Tuning an antibody against a prophage protein

The target is a prophage protein, or possibly one domain of it. The site in question combines a short loop with neighbouring helices, and it offers a mix of charged and hydrophobic side chains.

The target sequence: MSKSNLIAFRLPVELQALFNEAVSASGGDKSSWIISAIKEKLNRPESNPDVRMLSLVERLESAAASLIAGKADIPPHAYNEPAIIAVVNQVLSEGIDNGRIIAERINEAGYQTKAGKAWDKDIYSAWKRHKDIAGNLIS

The starting antibody, a pair of heavy-chain and light-chain variable domains: VH: EVQLVESGGGVVQPGRSLRLSCAASEFTFSSYKMHWVRQAPGKGLEWVALIWPNGNFIYYADSVKGRFTISRDNSKNTLYLQMNSLRAEDTAVYYCARYDDSKEDGRDGLDVWGQGTTVTVSS VL: EIVMTQSPAFMSATPGDKVNISCKASQDIFEDVNWYQQKPGEAAIFIIQEASKLVPGISPRFSGSGYGTDFTLTINNIESEDAAYYFCLQELTLPSTFGGGTKVEIK

Predicted starting complex, target first:
Amino acid sequence: MSKSNLIAFRLPVELQALFNEAVSASGGDKSSWIISAIKEKLNRPESNPDVRMLSLVERLESAAASLIAGKADIPPHAYNEPAIIAVVNQVLSEGIDNGRIIAERINEAGYQTKAGKAWDKDIYSAWKRHKDIAGNLIS
Amino acid sequence: EVQLVESGGGVVQPGRSLRLSCAASEFTFSSYKMHWVRQAPGKGLEWVALIWPNGNFIYYADSVKGRFTISRDNSKNTLYLQMNSLRAEDTAVYYCARYDDSKEDGRDGLDVWGQGTTVTVSS
Amino acid sequence: EIVMTQSPAFMSATPGDKVNISCKASQDIFEDVNWYQQKPGEAAIFIIQEASKLVPGISPRFSGSGYGTDFTLTINNIESEDAAYYFCLQELTLPSTFGGGTKVEIK
């Protein structure tokens, strides 16, 4: 399967309640709502799409489907060892071997430690030294 | 005391190969990421390569990629640098260095360096 | 790749002086810069971690500061034994990159 773009942003505090109400009223989830809004904006006359925009829409639909499946099966911030390994291996494949950046990328992907805490470089360093973890990184 | 000792340097013609060794002692070598760093005569330091404790991740500087191979033998506490297709610009003192990220006080860095071995590439 | 620009390249100091060495990164590296000392003919020594943390066993005459792109190594009350080559290193992104170095001589 082709890899879709992950797009993340922080929703301003003043919009959080309105957004949650809109998603609830739609009967869908957050990702579905956002994708519908993107499609609606792209169809406006001033959004004059070209060939590249149509390709972008397809990639956003793939990313939304992935988010929906992942969010439905795994609560946000829960420890998920295979997923965390996949995040780390992706960061390493980008040529990044820095504990601060890797820990931040795990946090941005929404995963917590087994203790329910955010990741930092020291937690990452200790975690990767476990033999079951080390054997699965970049393998 | 913790030590790293490089060997295998020498004078060679361009296009030839050398293999450098770095013997580690007085620490658990298999627990540490290892680096090679070089310093050309009268120049600053240039980072060359790293290898993870288990060998599963390796990264090279662009200037050596495809010509140099970093490796380790944890049973012999030894780090290696195989240098093929040597060029005049590879002339340098080559250092091995240990990266420590296991400390409880959070002090991560290249904390132990060897004394270096000299490689001279000339016609 | 991240370029580390060090200045000055060379300085001469008198015992007792306060010396500042600058290292500037081409992009934000937070506090993720380490400082090293290399005396002639010797292996490098790790002196400052993450911009400001003194390595155990290193003289408290050494200190470091900075965040983001601009970093400074400071040597207070400089002594003749401090004559050395000093350089910064970033390891935020690969390839890791060193500053060009500063040679400090003591009169």

Residues are numbered sequentially along each chain, not by an antibody numbering scheme. Nothing here is measured in a lab: the structures and the binding outcomes are all predictions.

At the start, heavy-chain W52 and F57 rest on the target's L92 and D97, and heavy-chain K33 forms a salt bridge with D97. The third heavy-chain binding loop, CDR-H3, reaches the target's K121, K128 and R129, while the light chain covers the stretch from G95 to I101. Each trial modifies the current lead, which is initially this antibody.

Trial 1. The heavy chain takes N to S at position 54, F to M at 57 and Y to I at 59, and the light chain takes L to N at 92. The variant scores far below the current lead and is dropped. No reliable binding pose emerges, so only the old contacts can be read. Heavy-chain N54 hydrogen-bonds to the backbone of target A134, the two aromatic rings cover target L92, G95, D97 and I138, and light-chain L92 lies against target I101. Disturbing so much at once may be the problem, but no single substitution can be blamed.

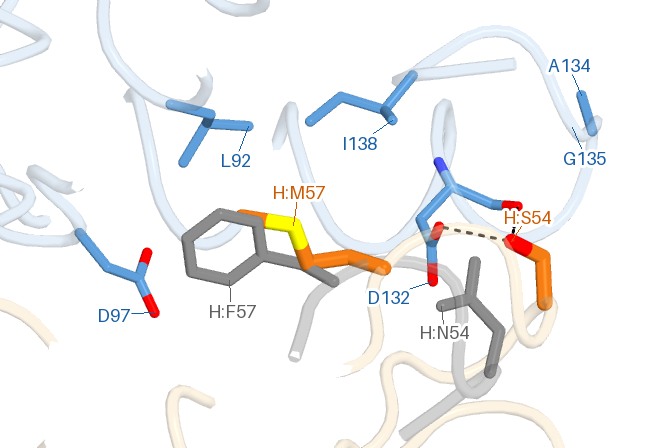
Heavy-chain F57M and N54S near target L92, D97, A134 and I138, with old side chains in gray, new ones in orange and target residues in blue. In every panel, a dashed line is a polar contact in that particular model; a bond that most other predictions lack is treated as absent in the text.

Trial 2. Light-chain L to M at position 94 scores about level with the current lead and is not kept. Methionine still lies against target G95, though the backbone hydrogen bond to it disappears. Elsewhere, heavy-chain Y59 gains a hydrogen bond to the backbone of target L92, and heavy-chain K33 comes close to the similarly charged target K128. The gains and losses may simply cancel.

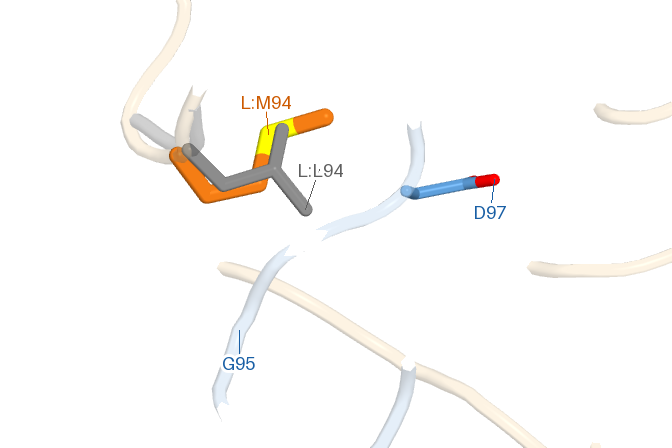
Light-chain L94M beside target G95 and D97.

Trial 3. Heavy-chain L to V at position 50 comes with light-chain F to Y at 30, L to K at 92 and L to M at 94. This design is expected to be a much weaker binder and is discarded. It has no dependable pose. Lysine at light-chain 92 is one suspect, since it would put a positive charge against the target's hydrophobic I101 and near R100, but the trial does not isolate it.

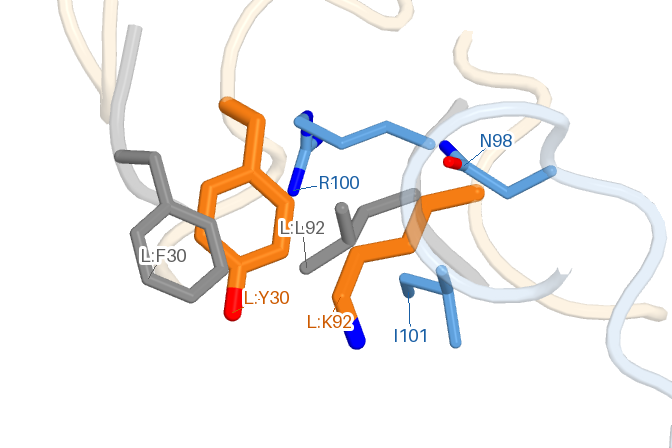
Light-chain L92K and F30Y with target N98, R100 and I101.

Trial 4. The substitutions are heavy-chain F to L at position 57 and Y to K at 59, plus light-chain D to I at 32 and T to N at 93. The score hardly moves, and the current lead stays. The pose shifts, and the smaller heavy-chain L57 keeps target I138 but lets go of L92 and D97. Light-chain I32 finds a hydrophobic partner in target I101, while light-chain E50 loses its salt bridge to target K121. It looks like an even trade.

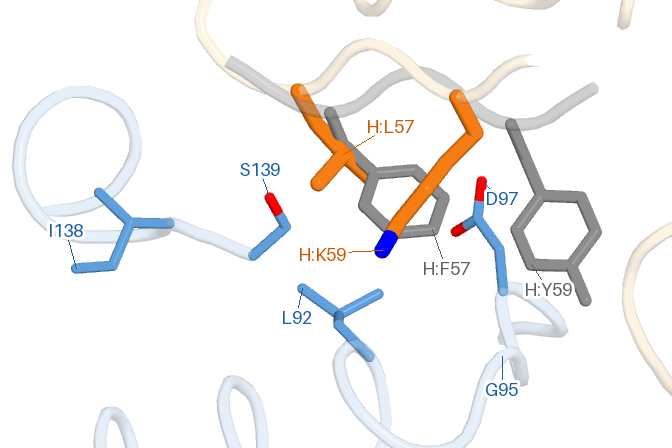
Heavy-chain F57L and Y59K with target L92, G95, D97 and I138.

Trial 5. Heavy-chain K to Q at position 33 and F to Y at 57 join light-chain L to V at 92 and T to L at 93. Predicted binding is essentially unchanged, so none is retained. Heavy-chain Q33 replaces the salt bridge to target D97 with a hydrogen bond. Heavy-chain Y57 keeps the ring's contacts and adds a hydrogen bond to the backbone of target L92, while the shorter light-chain V92 loses its hold on target I101. In this combination, the positive charge at heavy-chain 33 appears dispensable.

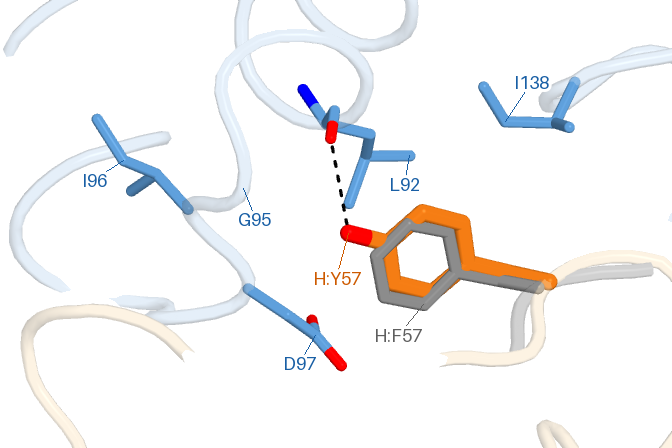
Heavy-chain F57Y among target L92, G95, D97 and I138.

Trial 6. Light-chain L to I at position 92 scores above the current lead and replaces it. Both side chains sit against target I101, so the contacts do not explain the gain. Isoleucine branches closer to the backbone, which might improve the fit or steady the loop.

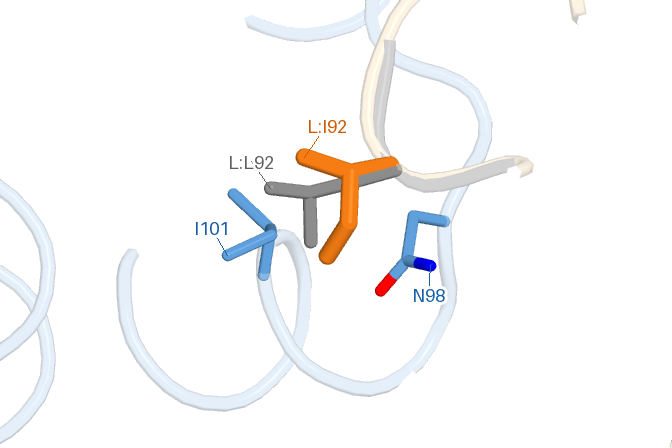
Light-chain L92I next to target N98 and I101, with the previous binder overlaid on the new pose.

Trial 7. With light-chain E to S at position 50, the design scores much like the current lead, and the glutamate stays. In the current lead, it only grazes target K121, and serine makes no lasting contact at all. There seems to be little here to lose.

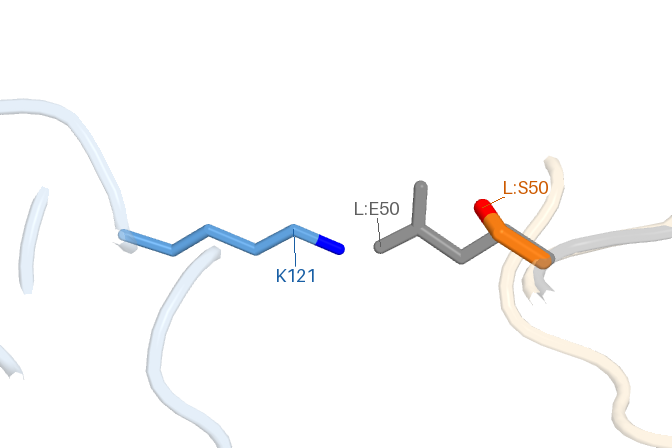
Light-chain E50S and target K121.

Trial 8. Heavy-chain W to L at position 52 and N to V at 54 are paired with light-chain F to Q at 30 and I to M at 92. The result falls far below the current lead and is set aside. The variant cannot be placed on the target with confidence. Heavy-chain W52 covers target L92, D97 and L137 and hydrogen-bonds to D97, whereas leucine is smaller and has no side-chain donor. That is a plausible cause, although the other substitutions also alter residues that touch the target.

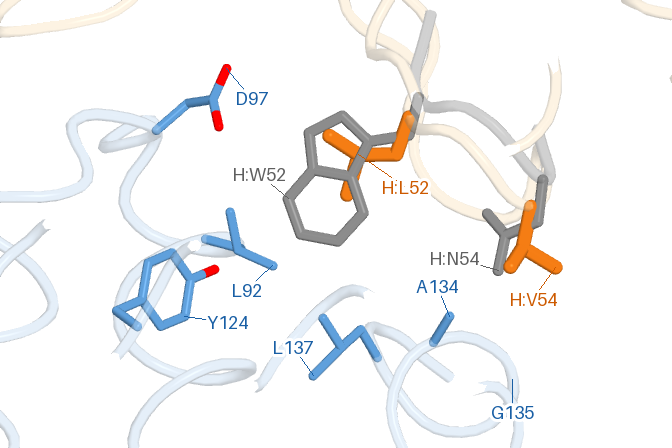
Heavy-chain W52L and N54V near target L92, D97, A134 and L137.

Trial 9. Light-chain L to Q at position 94 is expected to give a weaker binder, so leucine remains. Glutamine preserves both the packing and the backbone hydrogen bond at target G95, but the pose moves. Heavy-chain D101 loses a hydrogen bond to target S125, and light-chain E91 loses one to target N98. The cost may lie in these indirect effects.

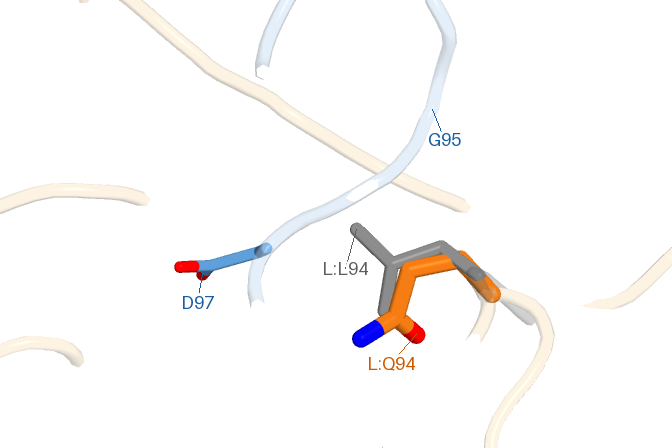
Light-chain L94Q beside target G95 and D97.

Trial 10. Here the heavy chain gets D to Y at position 108, and the light chain gets D to T at 28, D to R at 32 and K to R at 53. The design scores well below the current lead, a large drop, and is not carried forward. No trustworthy pose is found. Losing these aspartates makes the antibody more positive against a site rich in lysine and arginine, and light-chain R32 would sit near target R100. Repulsion is a reasonable guess.

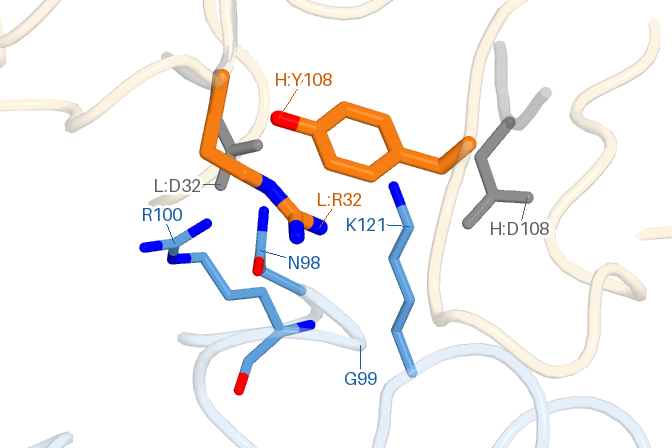
Light-chain D32R and heavy-chain D108Y near target N98, R100 and K121, with the variant overlaid on the earlier design's pose.

Trial 11. All the substitutions are in the heavy chain: S to N at position 31, D to E at 101, S to T at 102 and E to Y at 104. Expected to be a stronger binder, this variant becomes the current lead. Heavy-chain E101 keeps the salt bridge to target K128, though not the one to R129. Heavy-chain T102 and Y104 now settle against target R129 and D122, respectively, which their predecessors only brushed. A snugger CDR-H3 and one less acid near target D122 may both help, but the credit belongs to the group.

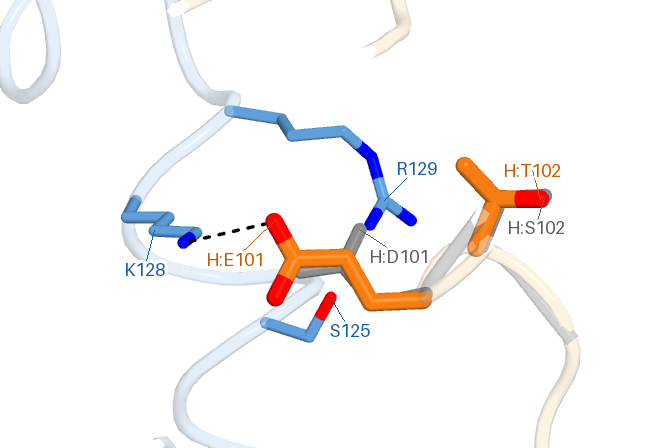
Heavy-chain D101E and S102T facing target S125, K128 and R129.

Trial 12. Light-chain L to M at position 94, now on a different background, scores far below the current lead and is rejected. Its contacts with target G95 survive. Further away, heavy-chain D105 loses a backbone hydrogen bond to target D122, heavy-chain D108 stops packing against target K121, and heavy-chain K33 approaches target K128. That last effect also appears in trial 2 without a penalty, so the contacts explain the drop only in part. A substitution tolerated in one design need not be tolerated in another.

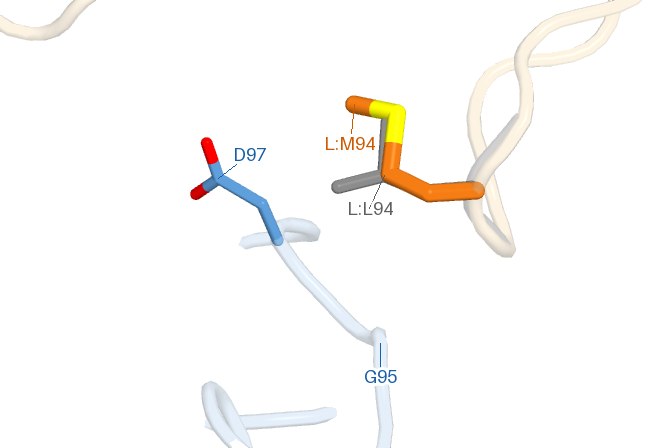
Light-chain L94M with target G95 and D97, the previous binder overlaid on the new pose.

Trial 13. Heavy-chain K to E at position 33 and Y to H at 104 accompany light-chain I to V at 92 and S to R at 96. The combination scores above the current lead and takes its place. The pose shifts and charges change partners. Heavy-chain E33 forms a salt bridge with target K128, although it also sits near the acidic D97. Light-chain R96, at a previously idle position, takes over the salt bridge to target D97, and light-chain V92 adds a backbone hydrogen bond to the same residue. Heavy-chain W52 leaves target D97 for K128, and heavy-chain H104 only skims target D122. The charge substitutions look complementary, though neither is tested alone.

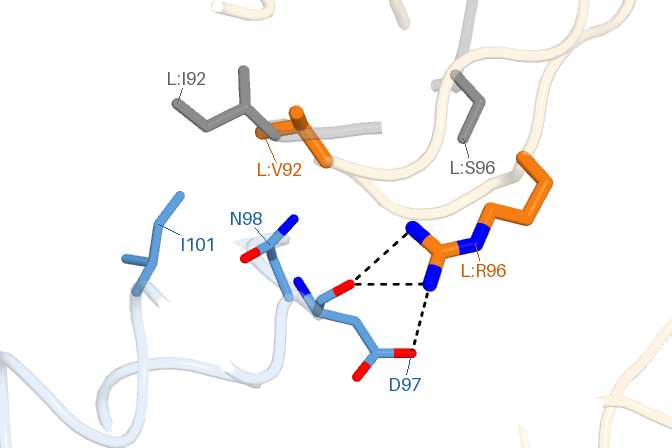
Light-chain I92V and S96R around target D97, N98 and I101.

Trial 14. Heavy-chain P to K at position 53 makes for a weaker predicted binder, and proline is kept. The proline rests against target R129, whereas lysine hydrogen-bonds to that residue's backbone. Meanwhile, heavy-chain N31 loses its packing on target R129, and heavy-chain N54 its hydrogen bond to the backbone of target K128. A flexible, positive side chain probably suits this basic patch less well than a compact ring.

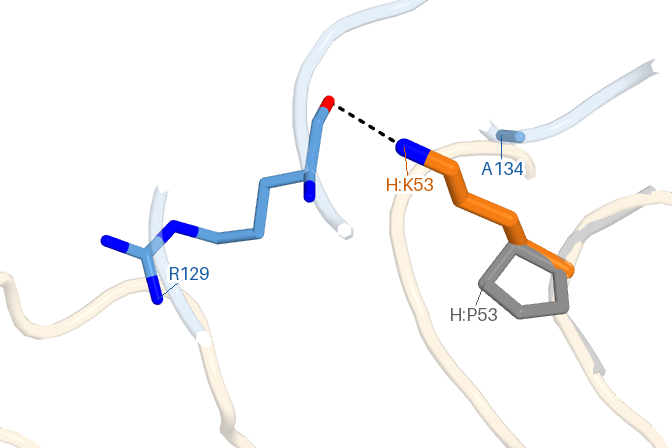
Heavy-chain P53K near target R129 and A134, with the previous binder overlaid on the new pose.

Trial 15. The heavy chain receives F to L at position 57, E to Y at 101 and T to N at 102, and the light chain receives F to R at 30. A much weaker binder is expected, and the current lead stands. Heavy-chain Y101 hydrogen-bonds to target D122 but gives up the salt bridge to K128 and the hydrogen bond to S125. Light-chain R30 trades packing on target I101 for a salt bridge to target E104, and heavy-chain W52 comes away from target L92. The new polar contacts apparently cannot make up for these losses.

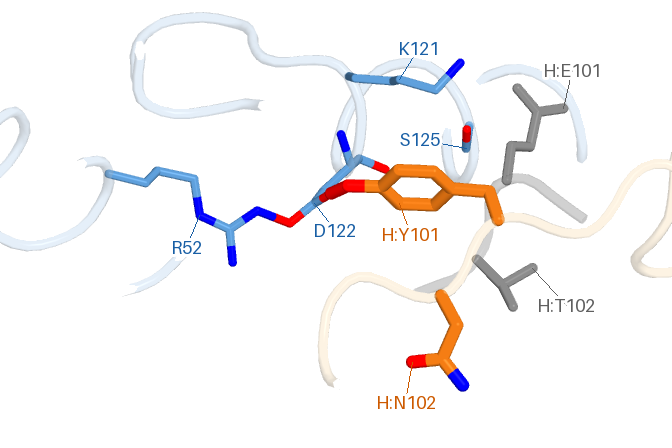
Heavy-chain E101Y and T102N near target K121, D122 and S125, with the previous binder overlaid on the new pose.

The best design overall comes from trial 13. It scores far above the starting antibody, and its interface is predicted with confidence. It differs from the start by heavy-chain N31, E33, E101, T102 and H104 and light-chain V92 and R96.

Its sequence: VH: EVQLVESGGGVVQPGRSLRLSCAASEFTFSNYEMHWVRQAPGKGLEWVALIWPNGNFIYYADSVKGRFTISRDNSKNTLYLQMNSLRAEDTAVYYCARYDETKHDGRDGLDVWGQGTTVTVSS VL: EIVMTQSPAFMSATPGDKVNISCKASQDIFEDVNWYQQKPGEAAIFIIQEASKLVPGISPRFSGSGYGTDFTLTINNIESEDAAYYFCLQEVTLPRTFGGGTKVEIK

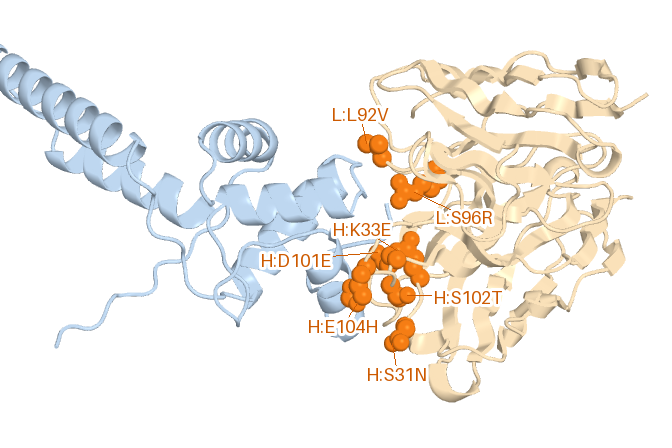
The final complex, with the target in pale blue, the antibody in pale orange and side chains that differ from the start as orange spheres.

So what does this target want? The predictions favor acids facing its basic residues: heavy-chain E33 and E101 for K128, heavy-chain D108 for K121 and light-chain D32 for R100. They favor a positive partner for target D97, supplied by light-chain R96, with backbone hydrogen bonds from light-chain 91, 92 and 94 along the target's G95 to N98 loop. Aromatic rings complete the interface, with heavy-chain W52 and F57 on target L92 and light-chain F30 on target I101. Many of these preferences are inferred from grouped substitutions.

The predictions also favor a branched hydrophobic residue at light-chain 92, leucine at light-chain 94 and proline at heavy-chain 53. They argue against methionine or glutamine at light-chain 94, against adding positive charge near target R100 or R129, and against removing the acids or large rings that carry the interface.